# Fitting an antibody to a cysteine-rich CPXCG protein

Acids, exposed backbone and oily side chains lie close together on this site, part of a cysteine-rich CPXCG protein from Verrucomicrobiota. A binder must cover the oily patches while compensating the polar groups for the water it displaces. All structures and binding effects here are computed, not measured.

Target sequence: MFTTPVTCPSCFQEFEVPAPSFDEVPCDVDYDCEVCCRPLRIFFSEDDGEVIGTAYGLGESGPYG

Starting antibody Fv: VH: EVQLVESGGGLVQPGGSLRLSCAASGYTFRRHAIHWVRQAPGKGLEWIGGIEIISGETIFSPKFKGRFTISADTSKNTAYLQMNSLRAEDTAVYYCARNYRSRGLAYWGQGTLVTVSS VL: DIQMTQSPSSLSASVGDRVTITCRASSSSSSLSVHWYQQKPGKAPKLLIYSNNNLDSGVPSRFSGSRSGTDFTLTISSLQPEDFATYYCQQAYEGMTFGQGTKVEIK

Modelled complex:
């Protein structure tokens, strides 16, 4: 099972989340920060042959927005 | 092994500018965040801010918002702290540091001294 | 903005003493956690305890951490010569804020 690091936009702490397969990206999921417990949305995409994740607080714009 | 090396410190006059570098190695630079922390001589630690490399998003302590900016160059595996309008109270050792999983700042550089003096 | 008020600012102790250092957070959120760092003169800080009570790799078991309400505590059960240093807490809930530090000195 692969994981990818994600940085919380509120506490700026880093944690590892399960990464979706390449077939499943791009996608997003709801996820609570493992440190501060704030609800986040993680956008998964492919970059340079790897799956990456970027976290946003609920109600914030995503990477296109 | 993870290494962070700060550089670019030195003597600068009040009102001047200085750019510090944090060269990173031993890990996939763009996958992780970098933080800047400073410590005035004989004083405590003070978090300045950080950058999530992959997105370019930054966060700052409210105290430093406006005068300092943080950036990164993934082709050089290097993060930067740009400091403008420097004052005597900005005299400090400046560290870069990195999280390891949910464990806080587990990796630190050795620091670079900035002295703001006439 | 979360403030961390660390106490005492300094203390003197002997080898073998039990030492307790406290950080009080300005926020009462149940999700607030604290990391603890040790720093010796001329060196970068070293992570000691993460998320209130977890020892980082290689940290001796005489170190422990706990939380009670808004008070976060670092305890050294039997002080050793290598433990004379300055200790900092750091909140991990909203950005980062360090306490002002506690210098542990030999008596």

Numbering is sequential along each chain. Antibody residues are marked heavy or light; all others belong to the target. Each trial alters the parent, meaning the best design so far.

## Trial 1

Problem: Might leucine in place of heavy Gly104, with histidine in place of both light Ser31 and light Tyr93, weaken binding?

Solution: Yes, far poorer binding is expected, and no reliable complex emerges. In the parent, light Tyr93 rests against Cys36 and Arg38, light Ser31 meets Cys37, and heavy Gly104 grazes Gln13. Any of these substitutions could be responsible.

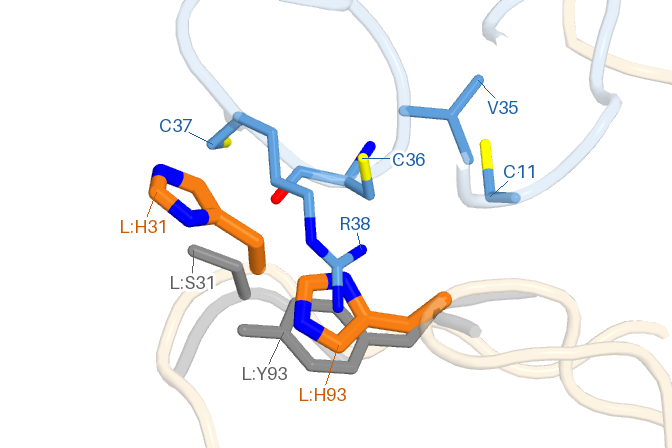
Histidines at light 31 and 93, overlaid on the parent's pose near Cys36, Cys37 and Arg38, with old side chains gray, new ones orange and target residues blue. The close-ups each come from a single predicted structure, whose polar contacts are dashed; the text goes by what most predictions agree on, which may be fewer bonds.

## Trial 2

Problem: How do asparagine in place of heavy Ala33, histidine in place of heavy Arg101 and threonine in place of heavy Gly104 look for binding?

Solution: Very poor; predicted binding deteriorates sharply, leaving the pose uncertain. Heavy Arg101 lies against Glu16 in the parent, and histidine is shorter and mostly neutral. The other substitutions enlarge small residues near Phe12 and Gln13, possibly crowding them.

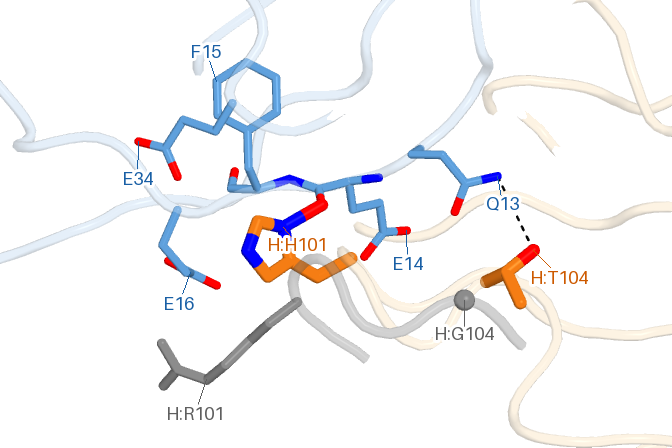
Heavy His101 and heavy Thr104 with Gln13, Glu14 and Glu16.

## Trial 3

Problem: Is stronger binding predicted with glutamate in place of heavy Ser102, asparagine in place of light Ala92 and leucine in place of light Glu94?

Solution: No, it appears much weaker, with no dependable pose. Heavy Ser102 pairs backbone to backbone with Glu14, so glutamate would bring like charges together. Asparagine may also fit badly where light Ala92 meets Gln13.

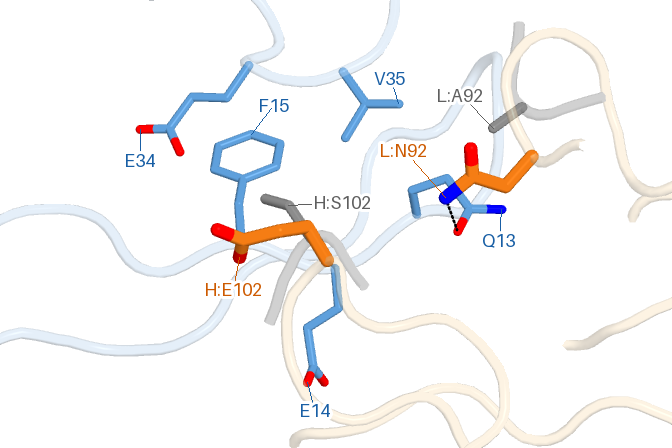
Heavy Glu102 and light Asn92 with Gln13, Glu14 and Glu34.

## Trial 4

Problem: Assess whether arginine in place of heavy Glu57, lysine in place of heavy Ser102 and threonine in place of light Ser33 damage binding.

Solution: They don't; predicted binding improves, and this variant becomes the parent. Heavy Lys102 keeps the backbone bond to Glu14, lies along Glu34 and Val35, and forms a salt bridge with Glu34. Heavy Arg57 hydrogen-bonds to the Ala55 backbone, whereas glutamate only brushed Phe12. Light 33 still just skims Val35. Long, positive side chains plausibly suit this acidic surface, outweighing heavy Asn99's lost bond to Gln13.

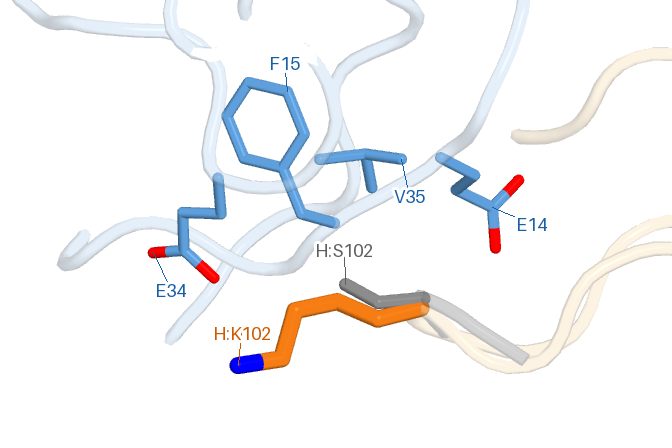
Heavy Lys102 with Glu14, Phe15, Glu34 and Val35.

## Trial 5

Problem: Might lysine in place of heavy Arg31, glutamine in place of heavy Arg57, aspartate in place of heavy Asn99 and serine in place of heavy Arg101 weaken binding?

Solution: Yes, poorer binding is expected. Heavy Gln57 lacks the Ala55 bond, and heavy Lys31 keeps the Glu50 salt bridge but releases Thr4 and Ile52. Heavy Asp99 and heavy Ser101 both hydrogen-bond to Glu14, yet the overall loss of positive charge may matter more.

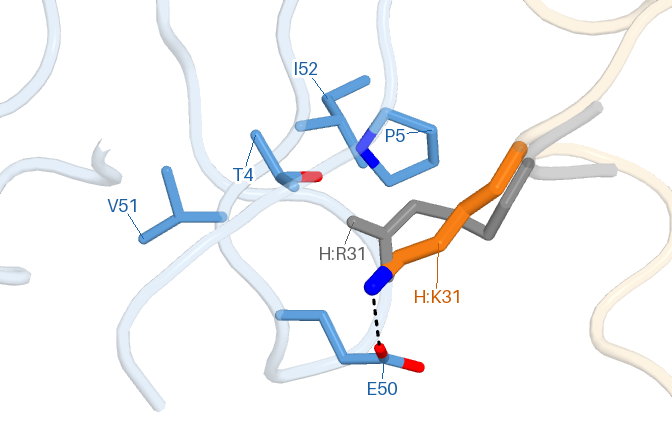
Heavy Lys31 with Thr4, Pro5, Glu50 and Ile52.

## Trial 6

Problem: How do lysine in place of heavy Arg31, serine in place of heavy Ile54 and aspartate in place of heavy Ser55 look for binding?

Solution: Promising; modelled binding improves, making this the new parent. Heavy Ser54 trades packing on Ile52 for a hydrogen bond to Thr54. Heavy Asp55 presses against Thr54, which serine only grazed, and bonds to Tyr56. Short polar groups seem suited to these hydroxyl-bearing strand residues. Heavy Lys31 gives up Thr4 but retains its Glu50 salt bridge, and heavy Thr28 gains a bond to Glu50 as heavy Arg30 loses its bridge there.

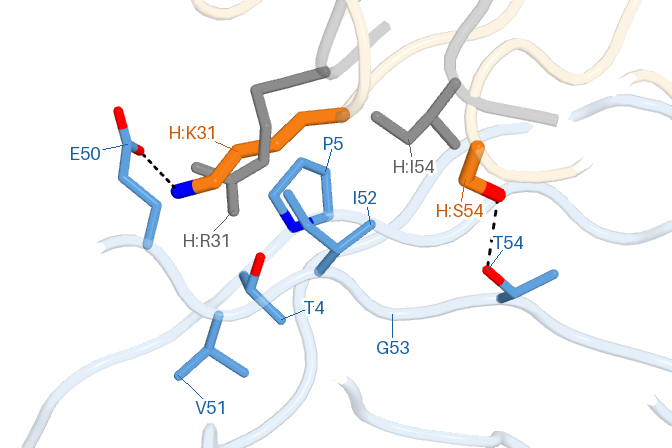
Heavy Lys31 and heavy Ser54 with Glu50, Ile52 and Thr54.

## Trial 7

Problem: Is stronger binding predicted with lysine in place of heavy Arg57 and heavy Arg101, and tryptophan in place of heavy Tyr100 and light Tyr93?

Solution: No, it appears far weaker. Heavy Lys57 preserves the parent's salt bridge to Glu60 but loses Ala55 and Tyr56, suggesting that arginine's broad, flat tip offers more than charge. The other substituted positions keep their contacts, while heavy Asn99 loses a bond to the Phe12 backbone.

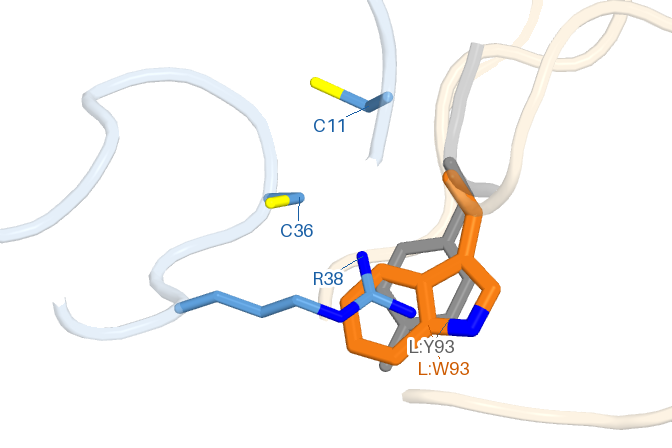
Light Trp93 with Cys11, Cys36 and Arg38.

## Trial 8

Problem: Assess whether threonine in place of heavy His32, glycine in place of heavy Ser54, aspartate in place of heavy Asn99 and leucine in place of light Tyr93 damage binding.

Solution: They do; predicted binding suffers badly, and the pose is unresolved. The substitutions remove the heavy His32 ring that bonds to Glu14, the hydroxyl that bonds to Thr54 and the ring against Cys36 and Arg38. They also put an acid beside Glu14.

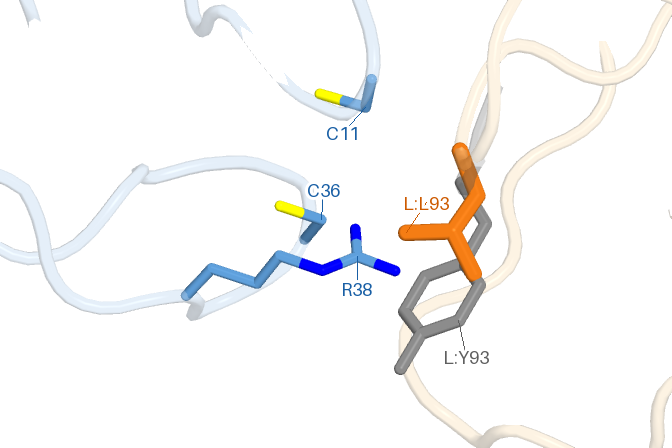
Light Leu93, overlaid on the parent's pose near Cys36 and Arg38.

## Trial 9

Problem: Might tyrosine in place of heavy Arg98, valine in place of heavy Gly104 and alanine in place of light Ser31 weaken binding?

Solution: Yes, much poorer binding is expected, without a trustworthy pose. The parent's modest contacts here, with Glu14, Gln13 and Cys36 respectively, explain little. Leucine, threonine and valine at heavy 104 all accompany steep declines, so the CDR-H3 loop may need glycine's small size or flexibility.

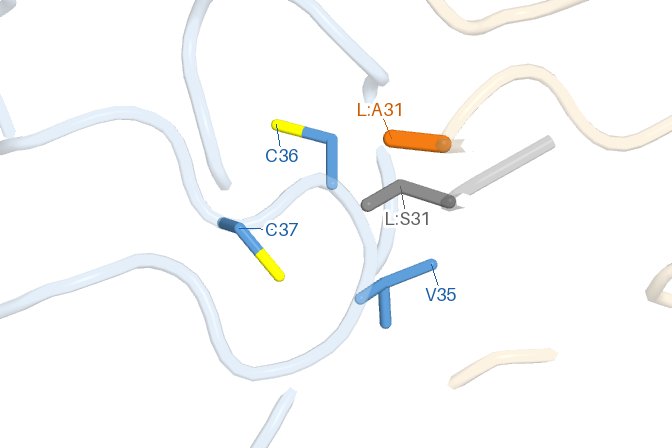
Light Ala31 with Val35, Cys36 and Cys37.

## Trial 10

Problem: How do tryptophan in place of heavy His32, asparagine in place of light Gln90 and light Ala92, and tyrosine in place of light Gly95 look for binding?

Solution: Very poor; predicted binding falls steeply, and no convincing complex forms. In the parent, heavy His32 sits against Pro5 and Glu14, while light Gly95 pairs with the Ser10 backbone. Larger rings could disturb either close approach.

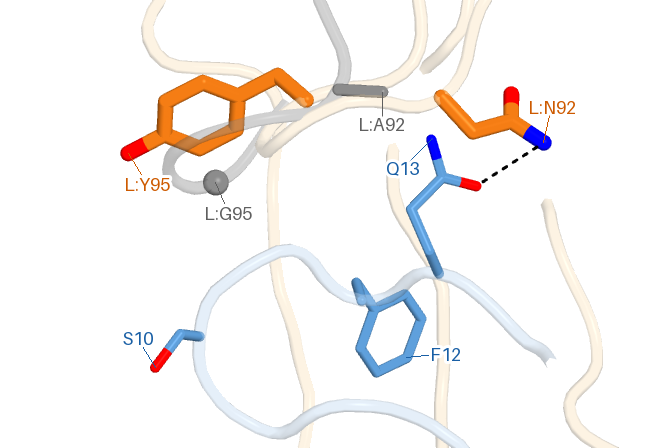
Light Asn92 and light Tyr95 with Ser10, Phe12 and Gln13.

## Trial 11

Problem: Is stronger binding predicted with serine in place of heavy Asp55, heavy Arg101 and light Thr33, and aspartate in place of heavy Asn99?

Solution: No, it appears much weaker. Heavy Ser55 loses the Tyr56 bond, and heavy Ser101 no longer holds Glu14 or Glu16. Heavy Asp99 bonds to the backbone of Glu14 instead of Phe12, but probably at the cost of charge repulsion.

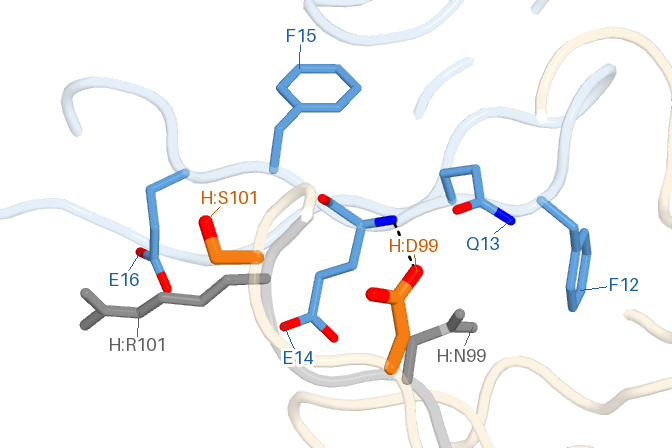
Heavy Asp99 and heavy Ser101 with Phe12, Glu14 and Glu16.

## Trial 12

Problem: Assess whether tyrosine in place of heavy His32, alanine in place of heavy Ser54, threonine in place of heavy Asp55 and leucine in place of light Gly95 damage binding.

Solution: They do; modelled binding suffers greatly. Heavy Tyr32 still covers Pro5 and Glu14, and light Leu95 keeps the Ser10 backbone bond. However, the hydrogen bonds from heavy 32, 54 and 55 to Glu14, Thr54 and Tyr56 vanish, suggesting that packing alone cannot satisfy these polar groups.

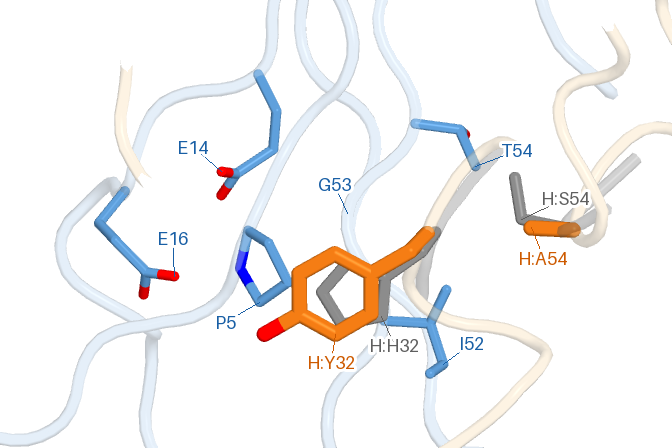
Heavy Tyr32 and heavy Ala54 with Pro5, Glu14 and Thr54.

## Trial 13

Problem: Might aspartate in place of heavy Asn99, phenylalanine in place of heavy Tyr100, lysine in place of heavy Arg101 and threonine in place of light Ser31 weaken binding?

Solution: Yes, far poorer binding is expected, and the pose is doubtful. The substitutions look mild, but heavy Asn99 lies against Glu14, where a negative charge is probably unwelcome. Every variant with aspartate here fares worse, though none isolates it.

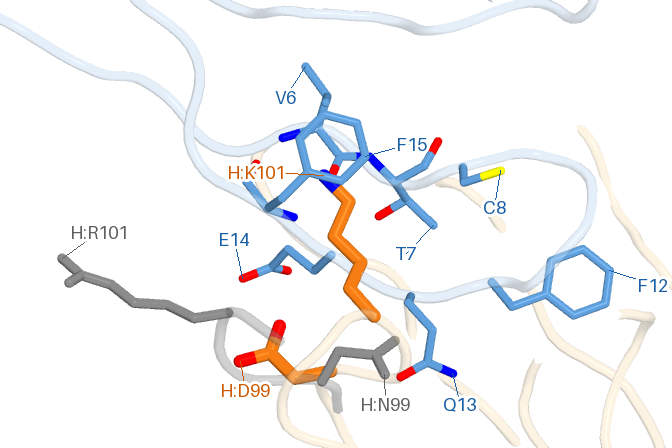
Heavy Asp99 and heavy Lys101, overlaid on the parent's pose near Phe12, Gln13 and Glu14.

## Trial 14

Problem: How do phenylalanine in place of heavy His32, lysine in place of heavy Arg57 and leucine in place of light Tyr93 look for binding?

Solution: Very poor; predicted binding drops sharply, with no settled pose. Phenylalanine cannot supply histidine's hydrogen bond to Glu14, lysine may again miss Ala55 and Tyr56, and leucine offers Arg38 no aromatic face.

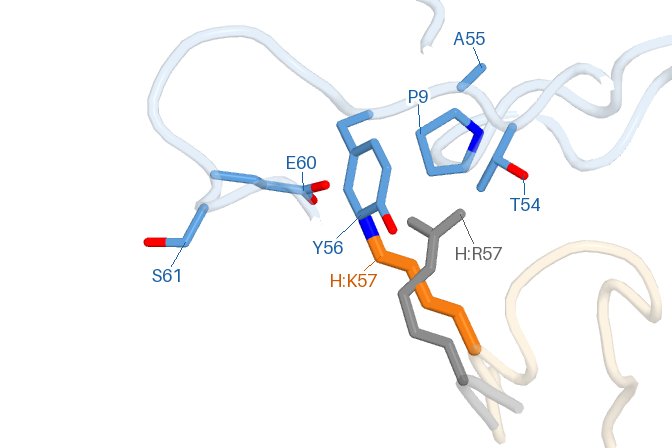
Heavy Lys57, overlaid on the parent's pose near Ala55, Tyr56 and Glu60.

## Trial 15

Problem: Is stronger binding predicted with serine in place of heavy Asp55 and heavy Lys102, and glutamate in place of heavy Arg57?

Solution: No, it appears far weaker. Restoring these starting residues removes the Tyr56 bond and leaves heavy Glu57 without a lasting partner. Heavy Ser102 hydrogen-bonds to Glu34 but lacks lysine's salt bridge and its packing on Phe15 and Val35.

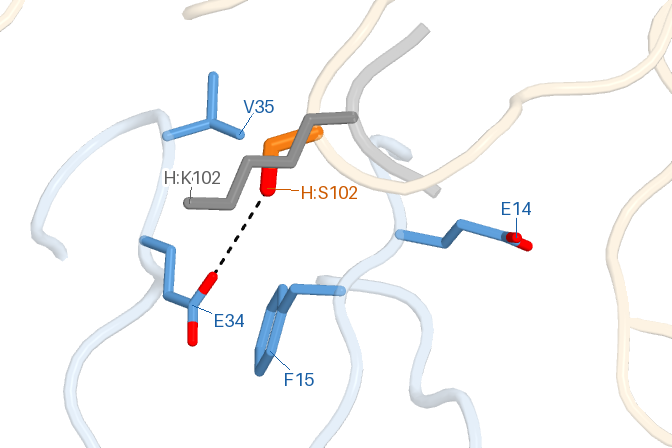
Heavy Ser102 with Glu14, Phe15, Glu34 and Val35.

## Trial 16

Problem: Assess whether proline in place of heavy Asn99 and serine in place of heavy Lys102 and light Thr33 damage binding.

Solution: They do; predicted binding suffers severely. Heavy Ser102 bonds to Glu14 but abandons Phe15, Glu34 and Val35. Heavy Pro99 loses the Phe12 backbone bond and may constrain the loop. New bonds from heavy Arg30 and heavy Glu52 apparently cannot compensate.

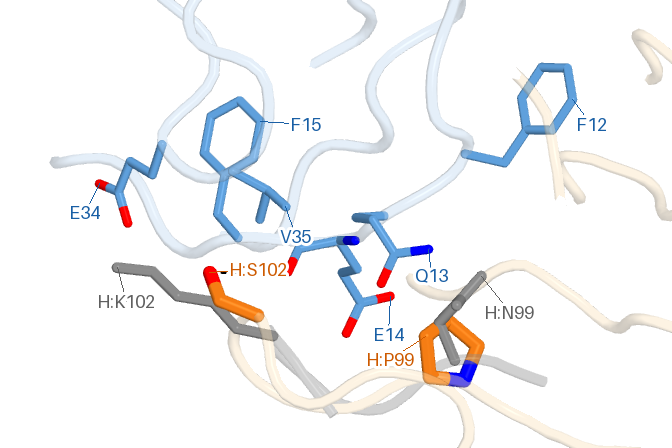
Heavy Pro99 and heavy Ser102 with Phe12, Glu14 and Glu34.

## Trial 17

Problem: Might leucine in place of heavy Glu52, threonine in place of light Asn52, aspartate in place of light Glu94 and valine in place of light Met96 weaken binding?

Solution: No; it should bind better, and it becomes the parent. Heavy Leu52 nestles against Thr7, Pro9 and Phe12, a largely nonpolar patch that glutamate scarcely reached. Light Val96 gives up methionine's contact with Phe12, while heavy Ala33 gains one. Light 52 stays clear of the target, and light 94 remains marginal. Leucine is the likeliest contributor, although it is not tested alone. Heavy Asn99 loses its Phe12 backbone bond, which therefore seems dispensable.

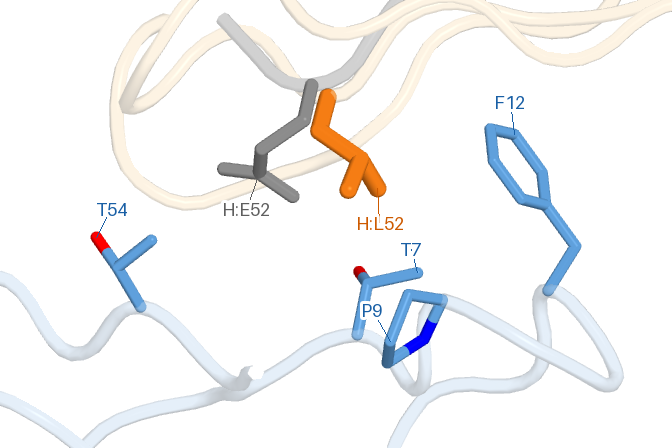
Heavy Leu52 with Thr7, Pro9 and Phe12.

## Trial 18

Problem: How do asparagine in place of heavy Arg57, tyrosine in place of heavy Lys102 and leucine in place of light Ala92 look for binding?

Solution: Very poor; computed binding deteriorates greatly. Heavy Asn57 disengages from the target, and heavy Tyr102 bonds to Glu16 and Glu34 but cannot form a salt bridge. Light Leu92 reaches Phe12, yet light Gly95 loses Ser10 and heavy Asp55 loses Tyr56, perhaps because the added bulk shifts the fit.

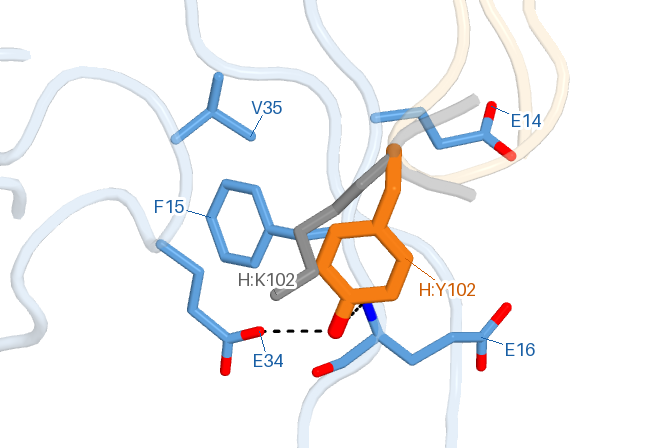
Heavy Tyr102 with Glu14, Glu16 and Glu34.

## What this target wants

The best design carries forward the substitutions of trials 4, 6 and 17. It is predicted to bind far better than the start, with a confidently modelled interface.

Final sequence: VH: EVQLVESGGGLVQPGGSLRLSCAASGYTFRKHAIHWVRQAPGKGLEWIGGILISDGRTIFSPKFKGRFTISADTSKNTAYLQMNSLRAEDTAVYYCARNYRKRGLAYWGQGTLVTVSS VL: DIQMTQSPSSLSASVGDRVTITCRASSSSSSLTVHWYQQKPGKAPKLLIYSTNNLDSGVPSRFSGSRSGTDFTLTISSLQPEDFATYYCQQAYDGVTFGQGTKVEIK

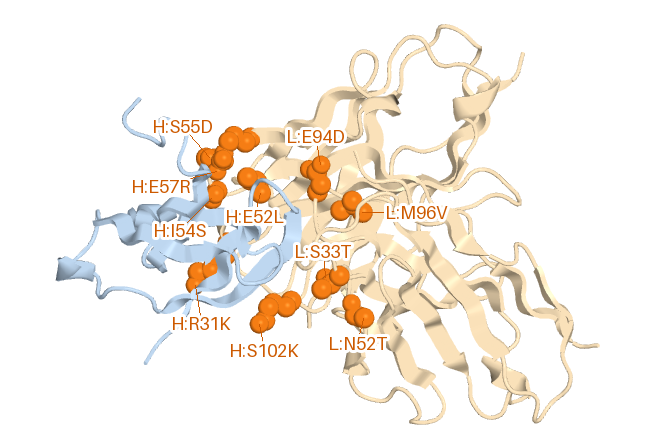
The final complex, with the target pale blue, the binder pale orange and side chains that differ from the start as orange spheres.

Because substitutions come in groups, individual preferences are inferences. The predictions favor long, positive side chains facing the acids: heavy Arg57 at Glu60, heavy Lys102 at Glu34, heavy Lys31 at Glu50 and heavy Arg30 at Asp47. Around Glu14 and Glu16 they favor keeping heavy His32, heavy Asn99 and heavy Arg101.

They also favor nonpolar cover for Phe12, from heavy Leu52, heavy Ala33, heavy Trp47 and heavy Ile59, and short hydrogen-bonding groups, heavy Ser54 and heavy Asp55, for Thr54 and Tyr56. Light Tyr93 supplies the preferred ring against Cys36 and Arg38.

The predictions argue against acids at heavy 57, 99 or 102, against replacing heavy Arg57 even with lysine, and against enlarging heavy Gly104, light Ala92 or light Gly95.